# Shaping an antibody Fv against an acyl carrier protein

An acidic surface with hydrophobic side chains scattered through it poses a difficult chemical problem: a binder has to cover the nonpolar parts while accommodating the charged and polar groups that it takes out of water. The target here was such a surface, on an acyl carrier protein from Oxalobacteraceae, and the sequence used may be one domain of the protein. All structures and outcomes below came from a structural model, so they are plausible predictions that have not been checked by experiment.

Target sequence: MQLANIKERIATCLEKNLDTDRQKLLSDTPFTDLDYDSLTMAEIIFMLEDEFNVKFDNVSSNDYPTNLTDLAKQIQQLLPSGAEVSTASTVPVGTMLQPGAQQC

Starting Fv: VH: QVQLVQSGAEVKKPGASVKVSCKASGYIIKNHPMHWVRQAPGQGLEWIGEFDPFFNEPNYNEKFKSKATMTVDTSTNTAYMELSSLRSEDTAVYYCASLFLMRDGSIYVYWGQGTLVTVSS VL: DIQMTQSPSSLSASVGDRVTITCSASSSVDRLYWYQQKPGKAPKLLIYDTTSLQSGVPSRFSGSGSGTDYTFTISSLQPEDIATYYCQQFESLPRTFGQGTKVEIK

Structure prediction before any mutation:
Amino acid sequence: MQLANIKERIATCLEKNLDTDRQKLLSDTPFTDLDYDSLTMAEIIFMLEDEFNVKFDNVSSNDYPTNLTDLAKQIQQLLPSGAEVSTASTVPVGTMLQPGAQQC
Amino acid sequence: QVQLVQSGAEVKKPGASVKVSCKASGYIIKNHPMHWVRQAPGQGLEWIGEFDPFFNEPNYNEKFKSKATMTVDTSTNTAYMELSSLRSEDTAVYYCASLFLMRDGSIYVYWGQGTLVTVSS
Amino acid sequence: DIQMTQSPSSLSASVGDRVTITCSASSSVDRLYWYQQKPGKAPKLLIYDTTSLQSGVPSRFSGSGSGTDYTFTISSLQPEDIATYYCQQFESLPRTFGQGTKVEIK
Repeated sequence: MQLANIKERIATCLEKNLDTDRQKLLSDTPFTDLDYDSLTMAEIIFMLEDEFNVKFDNVSSNDYPTNLTDLAKQIQQLLPSGAEVSTASTVPVGTMLQPGAQQC
Repeated sequence: QVQLVQSGAEVKKPGASVKVSCKASGYIIKNHPMHWVRQAPGQGLEWIGEFDPFFNEPNYNEKFKSKATMTVDTSTNTAYMELSSLRSEDTAVYYCASLFLMRDGSIYVYWGQGTLVTVSS
Repeated sequence: DIQMTQSPSSLSASVGDRVTITCSASSSVDRLYWYQQKPGKAPKLLIYDTTSLQSGVPSRFSGSGSGTDYTFTISSLQPEDIATYYCQQFESLPRTFGQGTKVEIK
């Protein structure tokens, strides 16, 4: 999947679920300047794992994403090769998340 | 099962330093925010700071920024808080607390048993 | 810093009474937690995100509010509810606590 498509999907997800300006995200404003703390970042990680069907393994990494592009690059590295493109709205429609879990 | 075990009580003189340890078991300590809270005798709870596992850095309450130093040692699964230039008003019970955000949005907070630090001449 | 002001600072009520504690923030917050602390013990989380009961917490405890004004309620006070109760805002840094409310049984 192309990096630009991943960035747009993340931006849509975060705009919908957080009070964040899409253009600030797309301009790579550091997450700390958006007042995102570690709790917010954990929520974002859970949302994006569900959105992209990936699993972050960030226990031993020192390369935490600081902005949208860094986050999108990490997701791109976790996606299966062959970059199969699907709209998230069509594939996971029949899957119900718990109330209180954030959805893109 | 998650457990936090803190180091024992300390008696210090003004001007000394103390290092409180908080050993975690049942989980990997740096995967969850570690908070430090103090409570002076007969007083309320006061937030000192947190170690942010995502950005791998501490966030201090400004009141404590020159007093406290928080670190995490992943090899021993232990958090530390060092208090410098101790004064009598630093006499308190110091707690560590680990905050867990679950995938369903629920929150759990696990507390250490507390460490009494007494500062007296 | 967001200041959290609890009211009252202490109260005494009979078993079965409805108890209400308020917490006012100096500016708007979205994440408010309520803790119970018994003498000599670490605090225990009762309510997270304003209204959500922690697992194993009795249904007589509830939280409500939005913006700057929050309420914690014990619908029918029990002897084991003797404790000090704290609100904490968990939306912004620093994570400020209220001063606490000591609840006693008369």

Binder residues carry HC for the heavy chain or LC for the light chain, and residues without either label belong to the target. Numbering runs sequentially along each chain and follows no antibody scheme.

In the starting model, HC Phe54 and HC Phe55 of CDR-H2 lay against the target around Met41. In CDR-H3, HC Leu101 rested on the helix bearing Leu39, Ala42, Glu43 and Phe46, while HC Arg103 formed salt bridges with Glu49 and Asp50. The light chain met Asp37, Leu39 and Glu43. Each candidate was made from the working design, meaning the best one up to that point, and was compared with it.

## 1. LC Arg95 to Lys

Changing LC Arg95 to Lys in CDR-L3 put the candidate ahead in the prediction. The arginine had formed a salt bridge with target Asp37, and the lysine kept that bridge while also packing against the aspartate. The pose shifted, so that HC Glu50 hydrogen-bonded to the side chain and backbone of Ser38, although HC Phe54 left Ser38 and Tyr64 and HC Phe55 left Thr32.

Both side chains are positive, so the benefit probably came from shape, with the slimmer lysine letting the Fv settle differently around Asp37 and Ser38. This candidate became the working design.

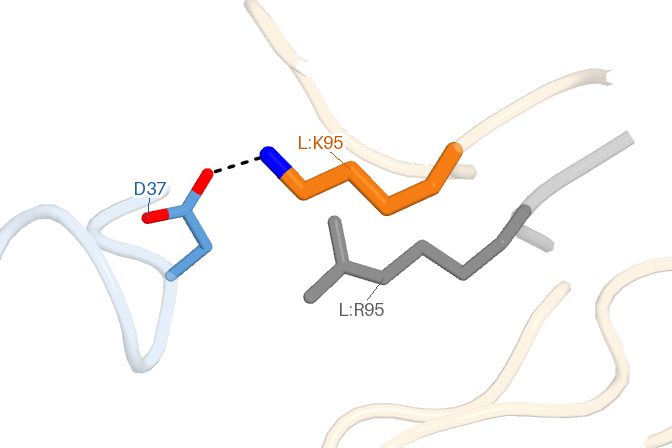
LC Arg95 to Lys beside target Asp37, with the old side chain in gray, the new one in orange and the target in blue. Throughout, dashed lines are the polar contacts of just the one model drawn; some don't hold up in repeat predictions, and the text doesn't count them.

## 2. HC Lys30 to Tyr

With HC Lys30 changed to Tyr in CDR-H1, the candidate came out behind in the prediction. The lysine had lain against Asn58 of the target, whereas the tyrosine reached Asn62. The pose moved, restoring the phenylalanine contacts given up in candidate 1 but separating HC Glu50 from Ser38. That exchange suggested that the serine hydrogen bonds were worth more than the recovered packing. Removing a positive charge near an acidic target may also have hurt.

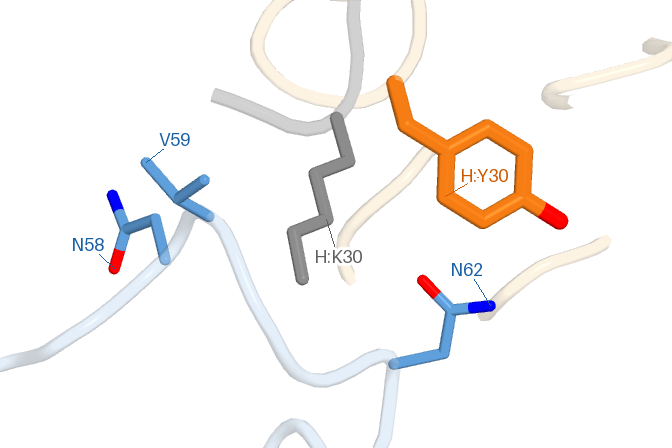
HC Lys30 to Tyr, with target Asn58, Val59 and Asn62.

## 3. HC Pro33 to Gln

The substitution of HC Pro33 to Gln, also in CDR-H1, fell behind in the prediction. The compact proline had sat against target Ser38, and the longer glutamine lay on Leu39 in a shifted pose. HC Asp52 took over the hydrogen bonds to Ser38 from HC Glu50, but now stood close to Asp37. Repulsion between those carboxylates may have made this a poorer way to hold the serine.

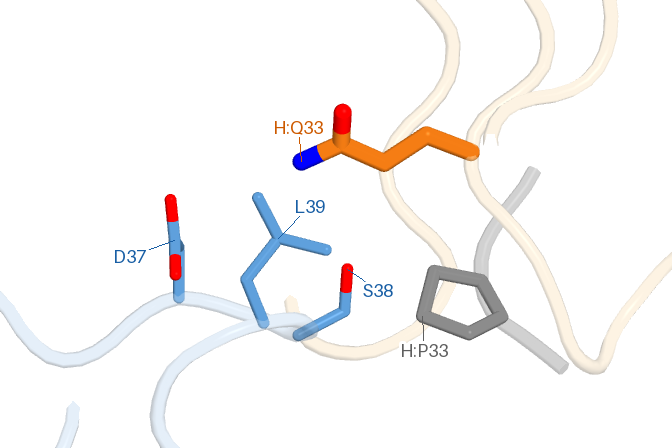
HC Pro33 to Gln, with target Asp37, Ser38 and Leu39.

## 4. HC Glu57 to His

HC Glu57 to His, in CDR-H2, came out ahead in the prediction. The glutamate had only grazed target Thr32, while the histidine packed against it. Nearby, HC Phe55 gained contact with Ile45 and HC Asn59 hydrogen-bonded to the backbone of Tyr36, though HC Phe54 lost Met41.

The target stretch just after Thr32 is rich in aspartate, so exchanging a negative charge for a mostly neutral ring plausibly let the loop approach more easily. The working design now carried HC His57 along with LC Lys95.

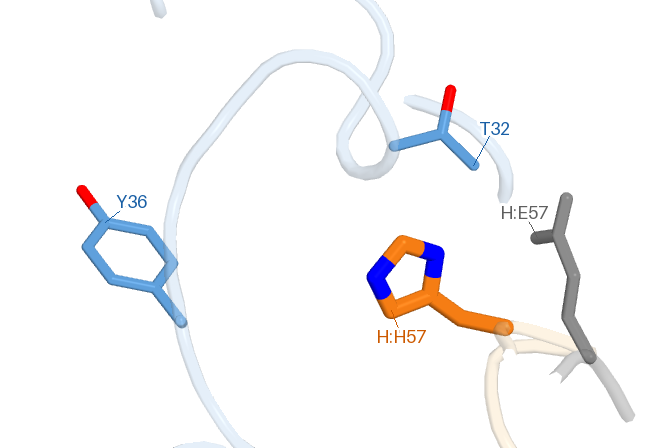
HC Glu57 to His, with target Thr32 and Tyr36.

## 5. HC Gly105 to Ile

Changing HC Gly105 to Ile in CDR-H3 left the candidate behind in the prediction. Neither residue made a lasting contact with the target, so the contacts did not explain the result. Glycine permits backbone angles that a branched residue resists, and the cost may have arisen within the loop.

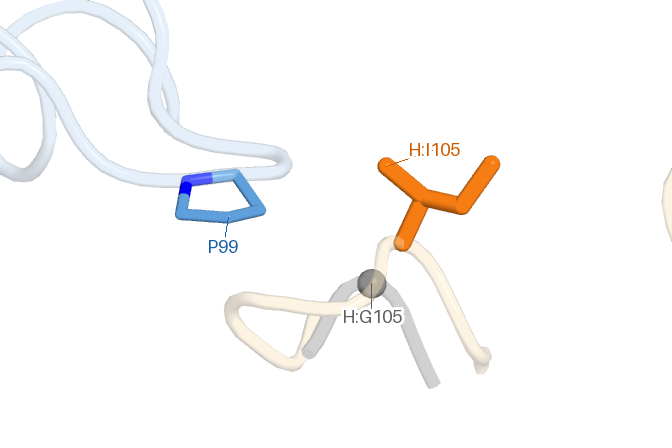
HC Gly105 to Ile, with target Pro99.

## 6. HC Phe55 to Ile and HC Gly105 to Ile

A candidate combining HC Phe55 to Ile with HC Gly105 to Ile also trailed in the prediction. The phenylalanine had lain among target Phe31, Met41, Ile45 and Pro65, a nonpolar group well suited to a broad aromatic ring. The Fv adopted a different pose, in which HC Ile55 met the more polar Thr32 and Asp37 and HC Ile105 still had no steady partner. Giving up that hydrophobic packing was a likely cost, but HC Ile105 had already been unfavorable alone, so the share of each was unclear.

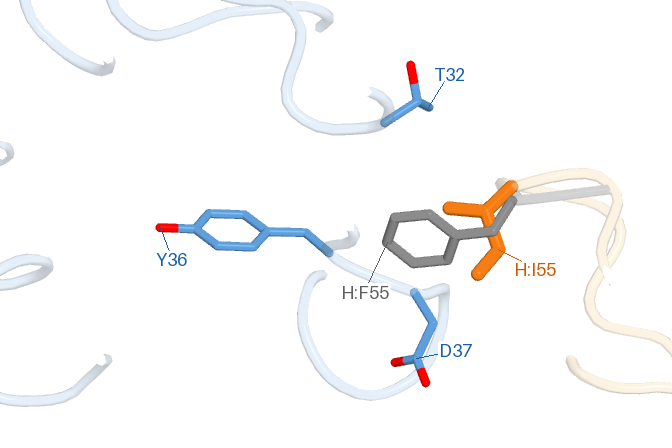
HC Phe55 to Ile, with target Thr32, Tyr36 and Asp37 and the old binder laid onto the new pose.

## 7. HC Leu101 to Glu and HC Gly105 to Val

Together, HC Leu101 to Glu and HC Gly105 to Val came out far behind in the prediction. The model could no longer place the Fv with confidence, leaving no new contacts to interpret. The leucine had covered target Leu39, Ala42, Glu43 and Phe46, where a glutamate would bring charge onto a largely nonpolar patch beside another acid. That was a reasonable explanation, although the branched valine replacing the noncontacting glycine could have contributed.

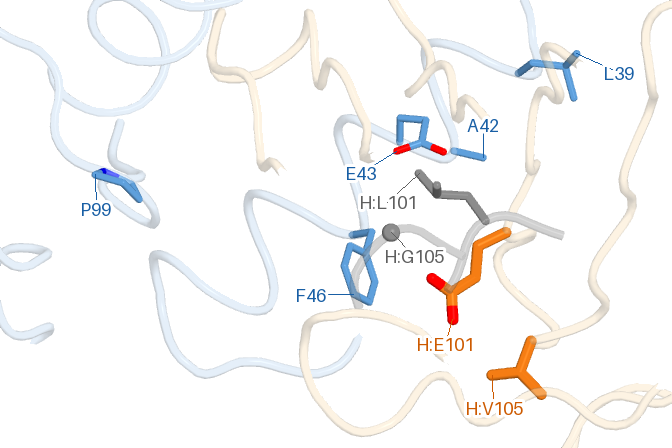
HC Leu101 to Glu and HC Gly105 to Val, with target Leu39, Ala42, Glu43, Phe46 and Pro99.

## 8. HC Asn31 to Pro and HC Pro33 to Asn

Pairing HC Asn31 to Pro with HC Pro33 to Asn put the candidate well behind in the prediction. HC position 31 had no steady target contact before or after. HC Asn33 kept the proline's packing on Ser38 and added hydrogen bonds to its side chain and backbone, while HC Phe54 lost Pro65.

These contacts hardly accounted for so large a setback. Moving a proline changes which backbone shapes CDR-H1 can adopt, and that may have outweighed the new bonds, but the two substitutions could not be separated.

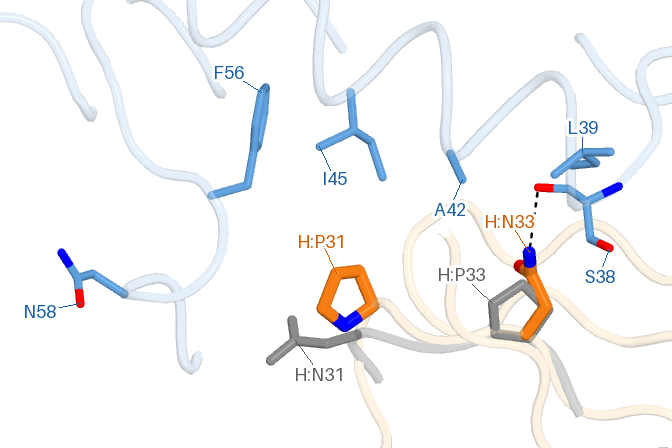
HC Asn31 to Pro and HC Pro33 to Asn, with target residues including Ser38, Leu39, Ala42 and Ile45.

## 9. HC His35 to Asn

The prediction placed HC His35 to Asn, at the end of CDR-H1, far behind the working design. The histidine had only brushed target Ser38, and the smaller asparagine made no steady contact. HC Lys30 gained a hydrogen bond to the backbone of Val59, but LC Lys95 lost its packing and salt bridge with Asp37. The histidine therefore seemed to matter indirectly, perhaps by supporting the arrangement of the two chains around Asp37 and Ser38.

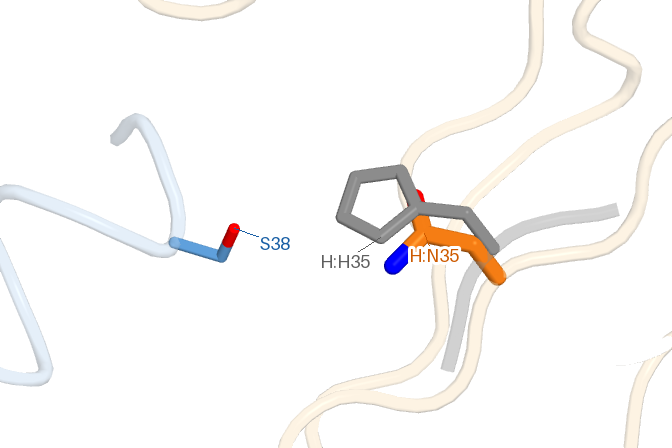
HC His35 to Asn, with target Ser38.

## 10. HC Glu50 to Ala

Trimming HC Glu50 to Ala in CDR-H2 came out behind by a wide margin in the prediction. The glutamate had packed on target Ser38 and hydrogen-bonded to both its side chain and backbone, none of which alanine could reproduce. New contacts from HC Lys30 to Tyr64 and from HC His57 to the backbone of Leu34 did not compensate. Even on this acidic target, a carboxylate appeared valuable where it had well-placed hydrogen-bond donors to meet.

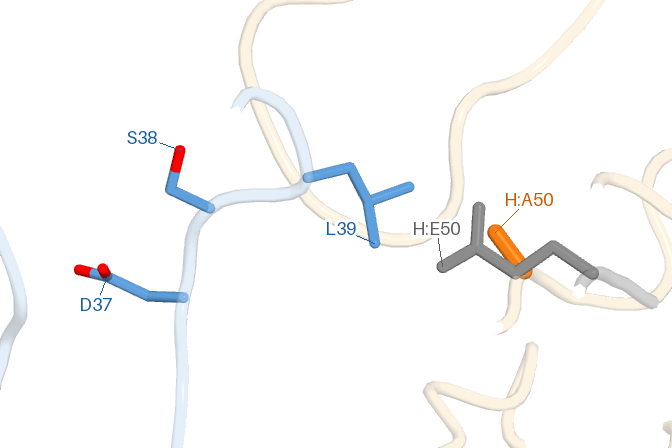
HC Glu50 to Ala, with target Asp37, Ser38 and Leu39.

## 11. HC Ile107 to Gly

HC Ile107 to Gly, in CDR-H3, dropped the candidate far behind in the prediction. The isoleucine had made only glancing contact with target Leu39, yet without it the model found no reliable binding arrangement. So small a contact could not readily explain this. The side chain may have braced CDR-H3, with glycine leaving a gap and a looser backbone.

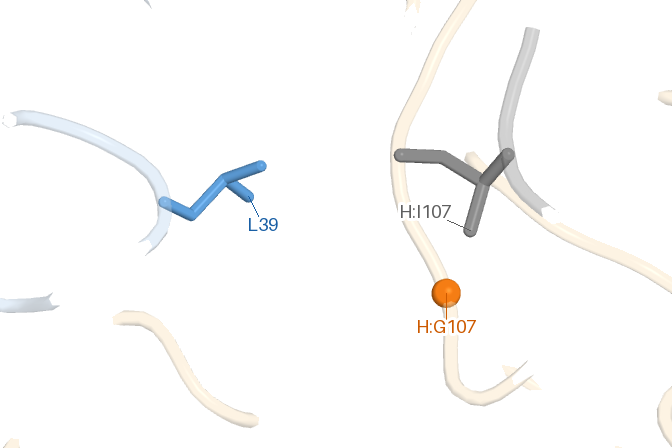
HC Ile107 to Gly, with target Leu39 and the variant laid onto the earlier design's pose.

## 12. HC His57 to Asp

With HC His57 changed to Asp, the candidate came out a long way behind in the prediction. The histidine's packing on target Thr32 disappeared, and the aspartate found no steady partner. As the pose shifted, HC Pro33 and HC Glu50 lost their hold on Ser38, and HC Asp52 again bonded to the serine while sitting close to Asp37. Both acids seen at HC position 57 had now fared worse than histidine, which supported the idea that negative charge was unwelcome there.

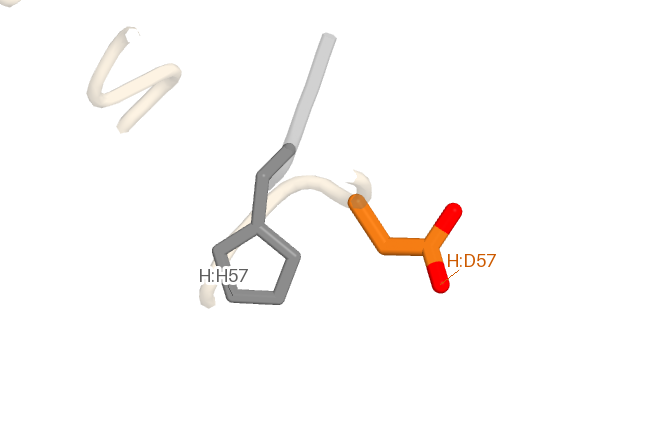
HC His57 to Asp, with the old binder laid onto the new pose and no target residue close enough to be drawn.

## 13. HC Asp52 to Leu and HC His57 to Ala

Made together in CDR-H2, HC Asp52 to Leu and HC His57 to Ala came out ahead in the prediction. The aspartate had only skimmed target Ser38 and Met41, whereas the leucine packed against Tyr36, Asp37, Ser38 and Met41. The alanine kept the contact with Thr32. HC Asn31 reached Ile45, HC Pro33 reached Met41 and HC His35 hydrogen-bonded to Ser38, while HC Phe55 lost Ile45 and Pro65 and HC Leu101 lost Glu43.

Leucine plausibly suited Tyr36 and Met41 while removing a charge near Asp37, and alanine may have left it room. Neither was tested alone, so the credit belonged to the pair, and both entered the working design.

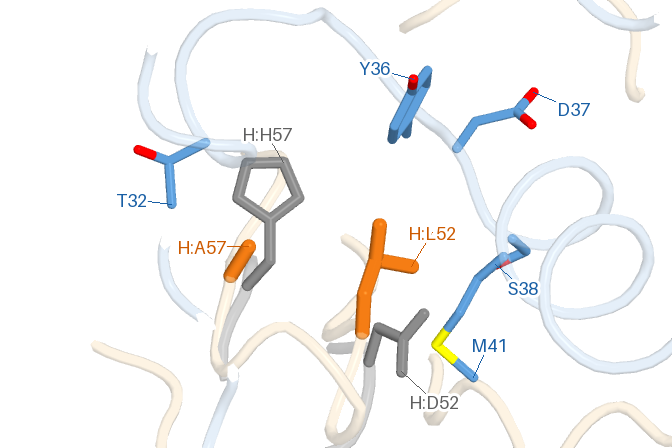
HC Asp52 to Leu and HC His57 to Ala, with target Thr32, Tyr36, Asp37, Ser38 and Met41.

## 14. HC Asn56 to Arg

HC Asn56 to Arg, in CDR-H2, ended up behind in the prediction. Both side chains lay against target Tyr64, so the added charge found no new partner. HC Phe55 regained Ile45 and Pro65, and HC Pro33 traded Met41 for Ala42, but the hydrogen bonds from HC His35 to Ser38 and from HC Lys30 to the Asp63 backbone were lost. The bulkier residue may have unsettled the fit of the neighboring loops.

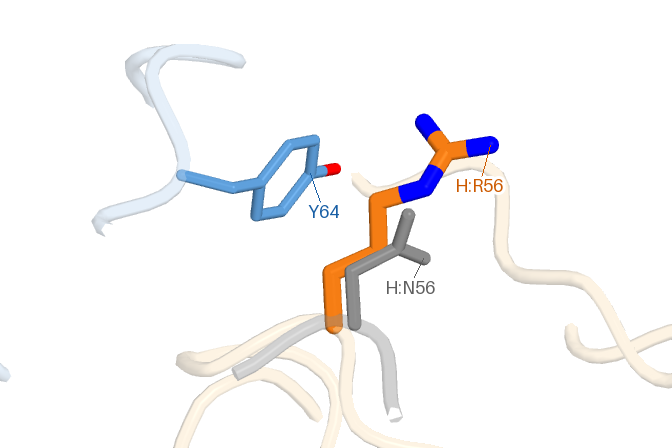
HC Asn56 to Arg, with target Tyr64.

## 15. HC Asn56 to Arg and HC Ala57 to His

Combining HC Asn56 to Arg with HC Ala57 to His came out behind in the prediction as well. The arginine kept Tyr64 and hydrogen-bonded to the backbone of target Ser61, and the histidine extended the alanine's Thr32 contact to Tyr36 and Met41. Elsewhere, the gains and losses of candidate 14 recurred. This pointed to the shared arginine as their likely source and left the histidine's own effect unresolved. Richer contacts at the substituted positions had not been enough.

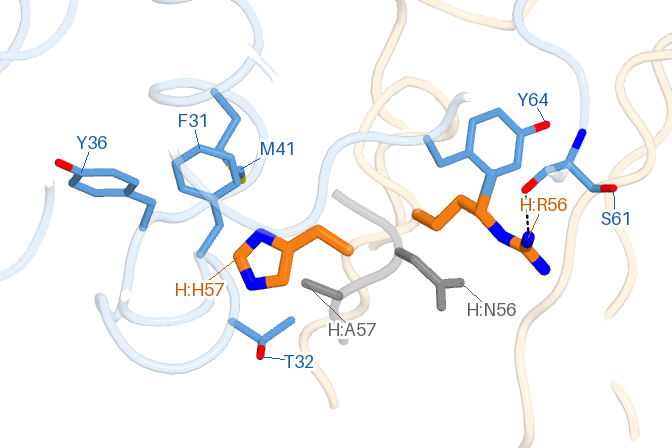
HC Asn56 to Arg and HC Ala57 to His, with target Phe31, Thr32, Tyr36, Met41, Ser61 and Tyr64.

## The resulting design

Candidate 13 was the best overall. It differed from the start by LC Arg95 to Lys, HC Asp52 to Leu and HC Glu57 to Ala, the last by way of histidine. It came out far ahead of the starting Fv in the prediction, with a confidently modelled interface.

Final Fv: VH: QVQLVQSGAEVKKPGASVKVSCKASGYIIKNHPMHWVRQAPGQGLEWIGEFLPFFNAPNYNEKFKSKATMTVDTSTNTAYMELSSLRSEDTAVYYCASLFLMRDGSIYVYWGQGTLVTVSS VL: DIQMTQSPSSLSASVGDRVTITCSASSSVDRLYWYQQKPGKAPKLLIYDTTSLQSGVPSRFSGSGSGTDYTFTISSLQPEDIATYYCQQFESLPKTFGQGTKVEIK

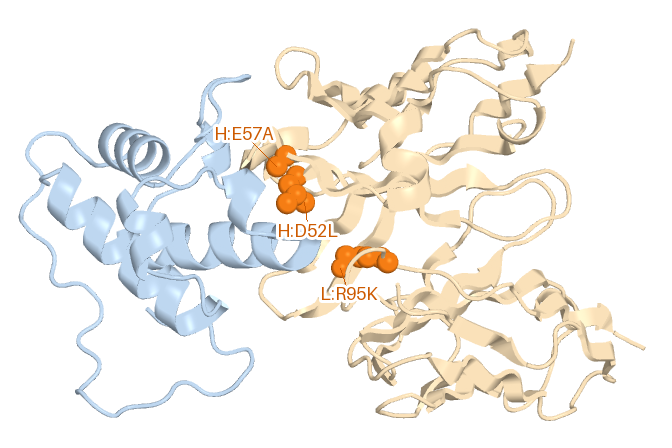
The whole final complex, with the target in pale blue, the binder in pale orange and the side chains that differ from the start as orange spheres.

## What the predictions favored against this target

The predictions favored a precise polar fit around target Asp37 and Ser38. LC Lys95 supplied a positive partner for the aspartate, HC Glu50 and HC His35 hydrogen-bonded to the serine, and the compact HC Pro33 packed against it.

Beside that site, the favored design placed nonpolar side chains around Met41. HC Leu52 covered Tyr36 and Met41, HC Phe54 met Met41, Ile45, Phe56 and Leu71, and HC Phe55 met Phe31, Tyr36, Met41 and Ile44. An uncharged residue at HC position 57 suited Thr32. Along the helix, HC Leu99 and LC Phe90 covered Leu39, HC Leu101 covered Ala42, and HC Arg103 paired with Glu49 and Asp50. HC Lys30 and framework HC Thr74 hydrogen-bonded to the target loop at Asp63 and Asn62, respectively. Several of these positions were never varied, so their roles rested on the modelled contacts alone.

The predictions disfavored an acid at HC position 57 and, on evidence from paired substitutions, at HC positions 52 and 101. They also disfavored Tyr at HC position 30, Arg at HC position 56 and replacement of HC Pro33. Finally, they favored keeping HC His35, HC Gly105 and HC Ile107, which had little or no target contact when tested but may have held the binding loops in shape.